Interviewer: The target is an Rrf2 family transcriptional regulator from Bacillota.

Target sequence: MNITTRGQYGVRAVFELAMRYGQGAVPLREVARRQNLPDNYLEQLMGPLRKAGLVRSVRGAQGGYMLARDPAEITVGDVLRVLEGPITPVDCAGGDAGASACCPDGEACTVRSVWVRIRDAVNEVVDSITFEDLRRQELERRSRRGLVYYI

Starting minibinder: GESREERLKRLQKEFMDTTAEMLSDDLDEDEEKMDLSLEEYKIVFNIYDPMLEGKITKETVKNLKKYYDIIKDYKSKKAIKLKKTTEKLIELLQ

Co-folded model of the target and the binder:
Amino acid sequence: MNITTRGQYGVRAVFELAMRYGQGAVPLREVARRQNLPDNYLEQLMGPLRKAGLVRSVRGAQGGYMLARDPAEITVGDVLRVLEGPITPVDCAGGDAGASACCPDGEACTVRSVWVRIRDAVNEVVDSITFEDLRRQELERRSRRGLVYYI
Amino acid sequence: GESREERLKRLQKEFMDTTAEMLSDDLDEDEEKMDLSLEEYKIVFNIYDPMLEGKITKETVKNLKKYYDIIKDYKSKKAIKLKKTTEKLIELLQ
Repeated sequence: MNITTRGQYGVRAVFELAMRYGQGAVPLREVARRQNLPDNYLEQLMGPLRKAGLVRSVRGAQGGYMLARDPAEITVGDVLRVLEGPITPVDCAGGDAGASACCPDGEACTVRSVWVRIRDAVNEVVDSITFEDLRRQELERRSRRGLVYYI
Repeated sequence: GESREERLKRLQKEFMDTTAEMLSDDLDEDEEKMDLSLEEYKIVFNIYDPMLEGKITKETVKNLKKYYDIIKDYKSKKAIKLKKTTEKLIELLQ
């Protein structure tokens, strides 16, 4: 499976921006602090995400990053594919080039069908979860934790 | 002096910090900004990720050389520093 630290950190960074959606740009150092992520690594993540139209930047004293679209329009899969490329268990199940890259004779082999099914299942999961879903889940969690702290 | 391991860690940190500074959207108007394509970002990640995991390979050195070719035409003070740091990393890891 090709979901790595890069993808995990990207999802956490975009999640933090989703939590602040509509509240202006979020300084990158604040994202790093909130999610316990390395500052210099986050700069690397924001470039591809901005080029893909998932985030945008604002310069100046009130600057930082924000989502470029409503969190309901951005899936976990959208972020993962920008940062990791096609989400697939093996290369030969990925994209157009995958079918020909693995097998000695360049054709889809019987075993490839296993990887394709895994690929499709994972993509269905990550494409069914939006950052609005995650935002709402987090707001519910914080509400429950507030009540728990009262004891 | 500095051991090889200490020198490697220092150069890795310097590389990561300087690259991040050049990619930052917070640069002043007159500062040279490094604008990478999505393919070039893949080269950067393929250097960064092994460095963070402590799993440097010949492929990492190959990507450092590709990165050097990307940055060689940038002129700023940060770019000069980054080129120098990248050269030192390549020499140390070869």

Designer: All structures and outcomes here are computed, and none is measured.

Interviewer: In the first trial, would the binder swap F45S make any difference to binding?

Designer: Yes, predicted binding is far stronger. In binder helix 2, F45 lies against target R6, Y41, Q44, L45 and P48. Serine keeps the R6 contact and hydrogen-bonds to Q44, which suggests that this partly polar patch prefers a small polar group to a bulky ring. This becomes the reference, the design that further swaps build on.

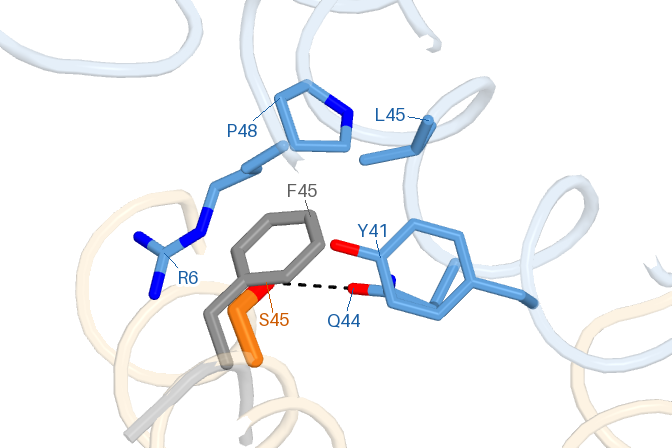
F45S beside target R6, Y41, Q44, L45 and P48, with the old side chain gray, the new one orange and the target blue. Each close-up shows one of several predicted models, with close polar atoms joined by dashes; the text counts only contacts that most of the models share.

Interviewer: Does the D26E, L36V variant enhance binding?

Designer: No, predicted binding is essentially unaltered. Binder loop residue D26 has no steady contact, whereas the longer glutamate reaches target G64 and Y65 and hydrogen-bonds to the target's L28 backbone. It also approaches target E43, whose like charge may cancel the gain. Binder position 36 keeps its backbone hydrogen bond to target K51. Neither swap is kept.

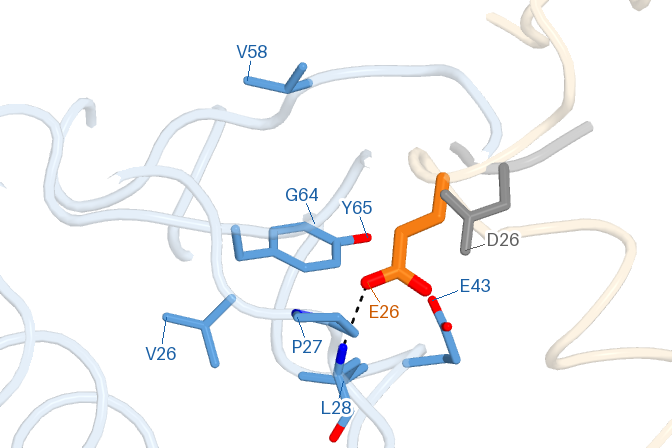
D26E with target L28, E43, G64 and Y65.

Interviewer: Explain briefly how E29D with L38I changes binding.

Designer: The pair leaves predicted binding about as is. Binder loop position 29 goes from grazing target R59 to forming a salt bridge with it, perhaps too exposed to water to add much. In helix 2, isoleucine covers target P48 and K51 as leucine does. The reference stands.

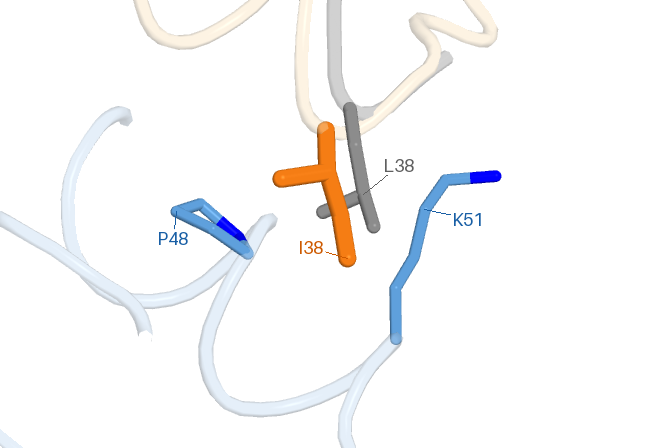
L38I with target P48 and K51.

Interviewer: How would you tag L27M: better, worse or tie?

Designer: A predicted tie, so leucine stays. This binder loop residue hydrogen-bonds to target R59 through its backbone, which either amino acid can supply.

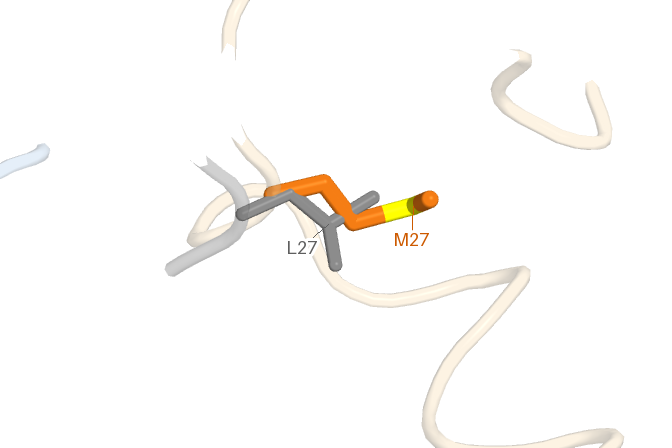
L27M, with no target residue near enough to draw.

Interviewer: Does E31D with Y48F strengthen binding?

Designer: Yes, it strengthens predicted binding, and both swaps enter the reference. In binder helix 2, phenylalanine rests on target Y41 and Q44 as tyrosine does, so the hydroxyl appears dispensable. Loop position 31 has no steady contact in either form. The contacts do not explain the gain, and neither swap can be credited alone.

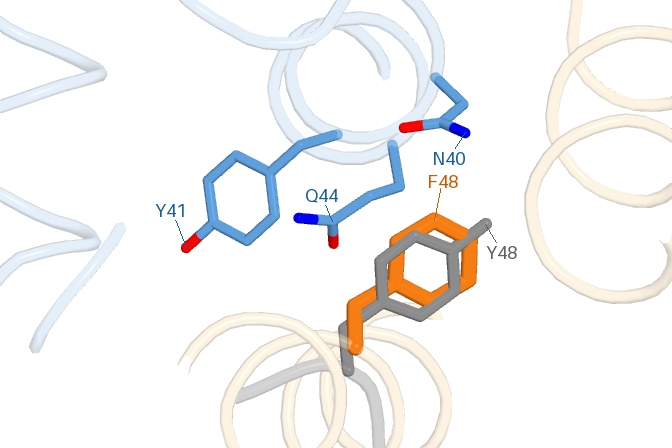
Y48F with target N40, Y41 and Q44.

Interviewer: Would a binder with S37W and S45E bind any differently from the reference?

Designer: Yes, far more weakly in the prediction. Binder E45 forms a salt bridge with target R6 but gives up serine's hydrogen bond to Q44, while loop residue W37 loses a faint contact with target K51. The binder shifts, and its L36 and Y41 also let go of K51. The larger side chains may not fit the original arrangement, and both are dropped.

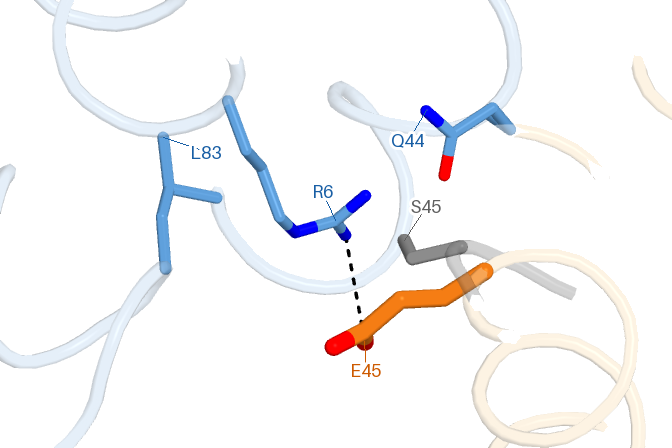
S45E with target R6, Q44 and L83.

Interviewer: Does combining M16F, S24V, L27F and S37N enhance binding?

Designer: No, it reduces predicted binding, so the reference stands. In binder helix 1, F16 meets target N40 as methionine does. In the loop, V24 sits more firmly against target E43, while positions 27 and 37 still only brush target R59 and K51. A nonpolar valine against a charged group could be costly, but the contacts single out no cause.

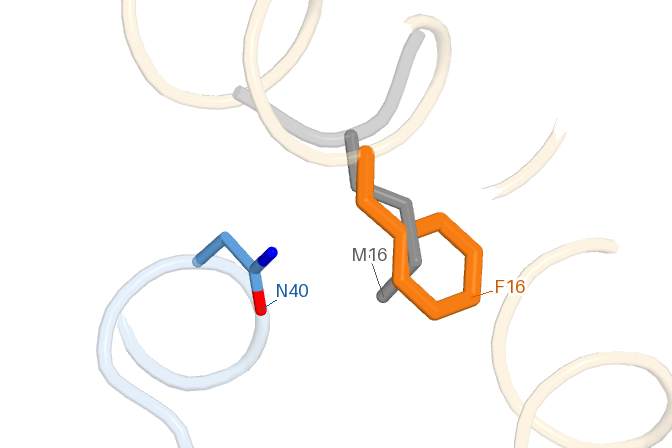
M16F with target N40.

Interviewer: What do D25E and L27Q do to binding?

Designer: They leave modelled binding much as it is. Binder E25 keeps aspartate's hydrogen bond to target S57 and adds a salt bridge to R50 and contact with Y65. Binder position 27 remains marginal. Elsewhere, binder K33 comes near target R59, and that repulsion may offset the additions. Neither swap carries forward.

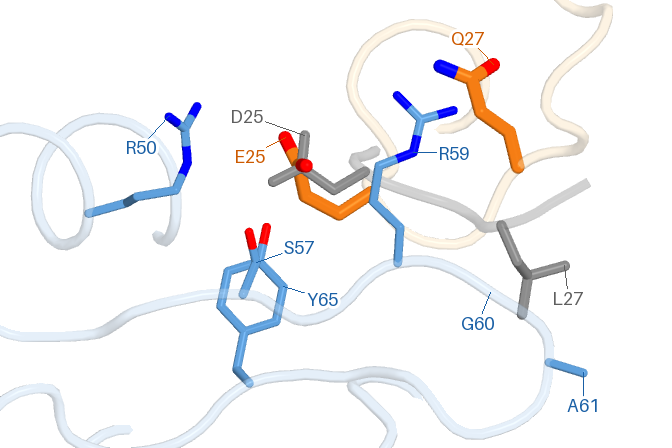
D25E and L27Q with target R50, S57, R59 and Y65.

Interviewer: Is R7K better, worse or a tie?

Designer: A computed tie. Neither arginine nor lysine at this binder helix 1 position makes steady contact with the target, and the charge is the same. Arginine stays.

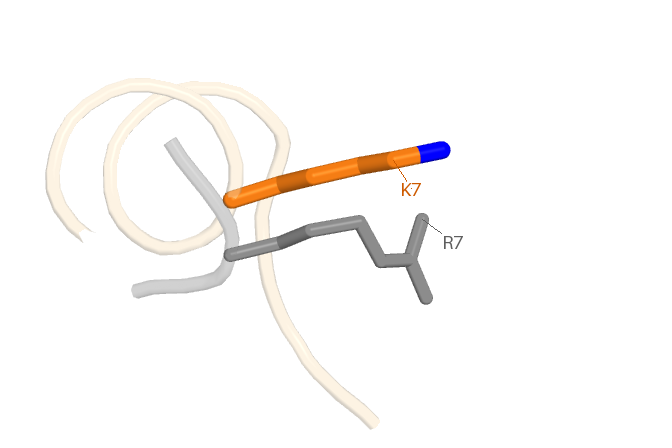
R7K, with no target residue within drawing range.

Interviewer: Does L27G strengthen binding?

Designer: No, predicted binding stays about the same. Leucine and glycine both just skim target R59, so the leucine side chain seems to contribute little. A hydrogen bond from binder N46 to target R6 disappears without evident cost. The reference is unchanged.

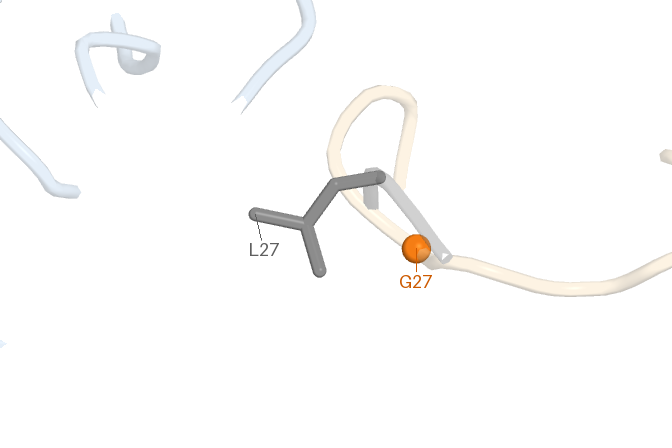
L27G, with the old binder laid onto the new pose and no target residue close enough to draw.

Interviewer: Would L23A with L36I change how the binder holds the target?

Designer: Yes, it is expected to bind far more weakly. In binder helix 1, L23 leans on target Q44, whereas alanine only grazes E43 and R50. Binder I36 keeps the backbone bond to target K51, though binder Y41 loses its contact there. Since valine at 36 is tolerated in an earlier trial, lost bulk at 23 is the likelier cause, though it is not isolated. Both swaps are discarded.

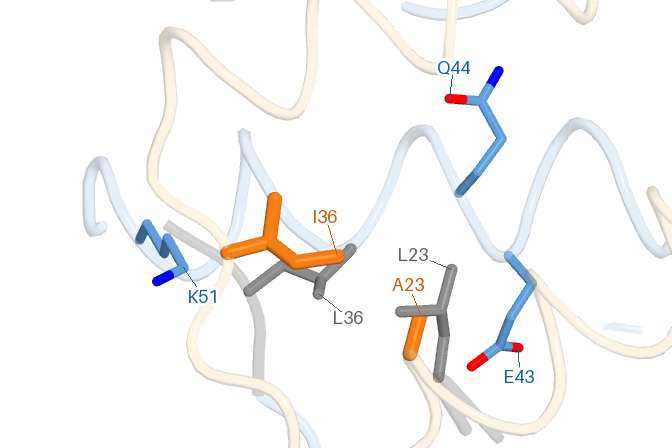
L23A and L36I with target E43, Q44 and K51.

Interviewer: Does the variant with A20N, D25S, L27D and S37T enhance binding?

Designer: No, predicted binding falls sharply. In the reference, binder A20 fits against target N40 and E43, binder D25 hydrogen-bonds to target S57, and the other two positions make only light contact. The variant cannot be placed reliably on the target, so its contacts are unknown. Crowding at 20 or losing the aspartate at 25 are only possibilities. Nothing is kept.

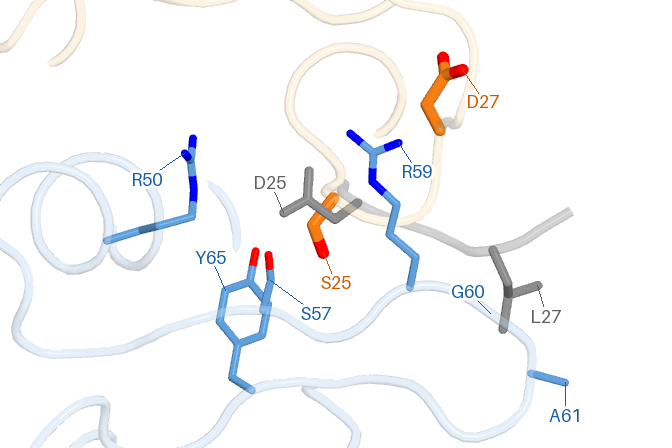
D25S and L27D with target R50, S57, R59 and Y65.

Interviewer: Briefly, how do A20N, L27D, Y41W and S45F together change binding?

Designer: They severely erode predicted binding, and the reference stands. Again there is no trustworthy bound arrangement to inspect. The swaps enlarge binder Y41, which normally lies on target G47, P48 and K51, and remove the serine that bonds to target Q44. Undoing F45S probably hurts. A20N and L27D also appear in the previous trial, making them suspects without separating their effects.

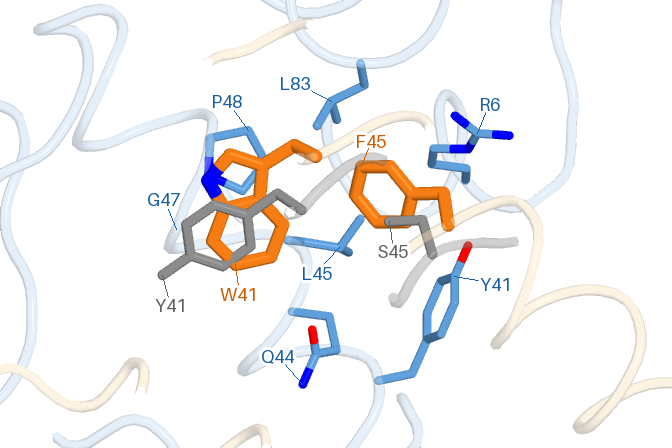
S45F and Y41W with target R6, Y41, Q44, G47 and P48.

Interviewer: Which tag fits L23K: better, worse or tie?

Designer: Worse, by a large predicted margin, so leucine stays. Lysine replaces leucine's packing against target Q44 with a hydrogen bond. Binder Y41 also loses contact with target K51, and binder D49 no longer nestles against target Y41. This single swap, together with the alanine trial, suggests that position 23 needs nonpolar bulk that a hydrogen bond does not replace.

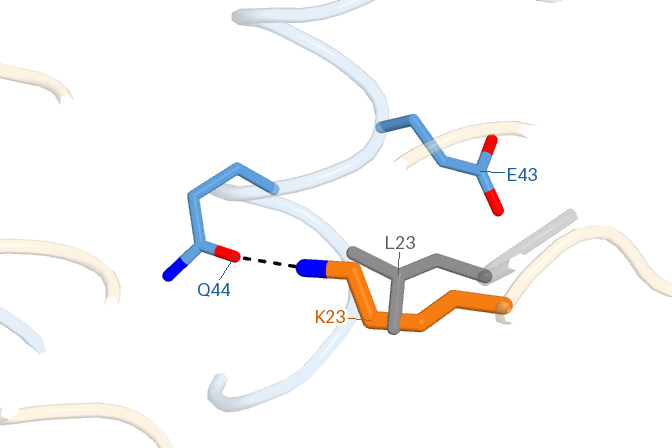
L23K with target E43 and Q44.

Interviewer: Do S37T, F48M, P50A and Y67F strengthen binding?

Designer: Yes, they strengthen predicted binding and form the new reference. Binder M48 keeps the contacts with target Y41 and Q44, and T37 still only brushes target K51. Binder positions 50, in helix 2, and 67, in helix 3, have no steady target contact before or after. Elsewhere, binder M16 now reaches target Y41, and binder Y41 reaches target Q44. Flexible methionine may let the surfaces settle together, and replacing proline may steady the helix, but the trial separates neither effect.

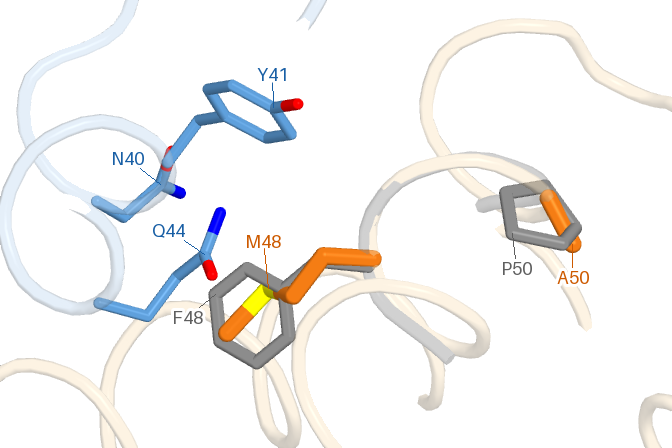
F48M and P50A with target N40, Y41 and Q44.

Interviewer: Which design comes out best overall?

Designer: That one, carrying E31D, S37T, F45S, Y48M, P50A and Y67F relative to the start. Its predicted binding is far better than the starting design's, and its interface is modelled with confidence.

Final sequence: GESREERLKRLQKEFMDTTAEMLSDDLDEDDEKMDLTLEEYKIVSNIMDAMLEGKITKETVKNLKKFYDIIKDYKSKKAIKLKKTTEKLIELLQ

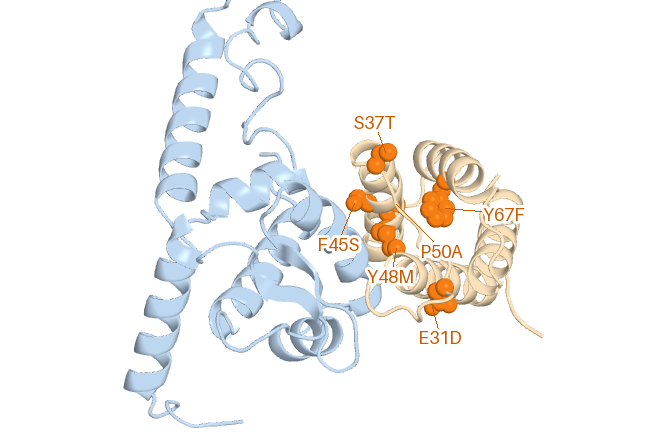
The final complex, with the target pale blue, the binder pale orange and side chains that differ from the start as orange spheres.

Interviewer: What does this target want from a binder?

Designer: The predictions favor a close fit around target Q44. The clearest preferences on the binder are a small hydrogen-bonding serine at 45 and a bulky nonpolar leucine at 23. At 48, methionine or phenylalanine suits the surface formed by target Y41 and Q44, though each arrives with other swaps.

Around that core, the favored design sets binder M16, D17 and a small A20 against target N40. Binder L38 and Y41 cover target P48 and K51, and binder L52 covers target Y9 and Y41. The binder's acidic D35 and D49 pair with target K51 and R6, respectively, and its D25 hydrogen-bonds to target S57. Binder positions 27 and 36 bond through their backbones and tolerate some variation.

The predictions argue against phenylalanine at 45 and lysine at 23. Less certainly, they disfavor glutamate at 45, alanine at 23 and combinations containing A20N and L27D. They also give no reason to chase extra salt bridges from the loop, since variants that add them bring no predicted gain.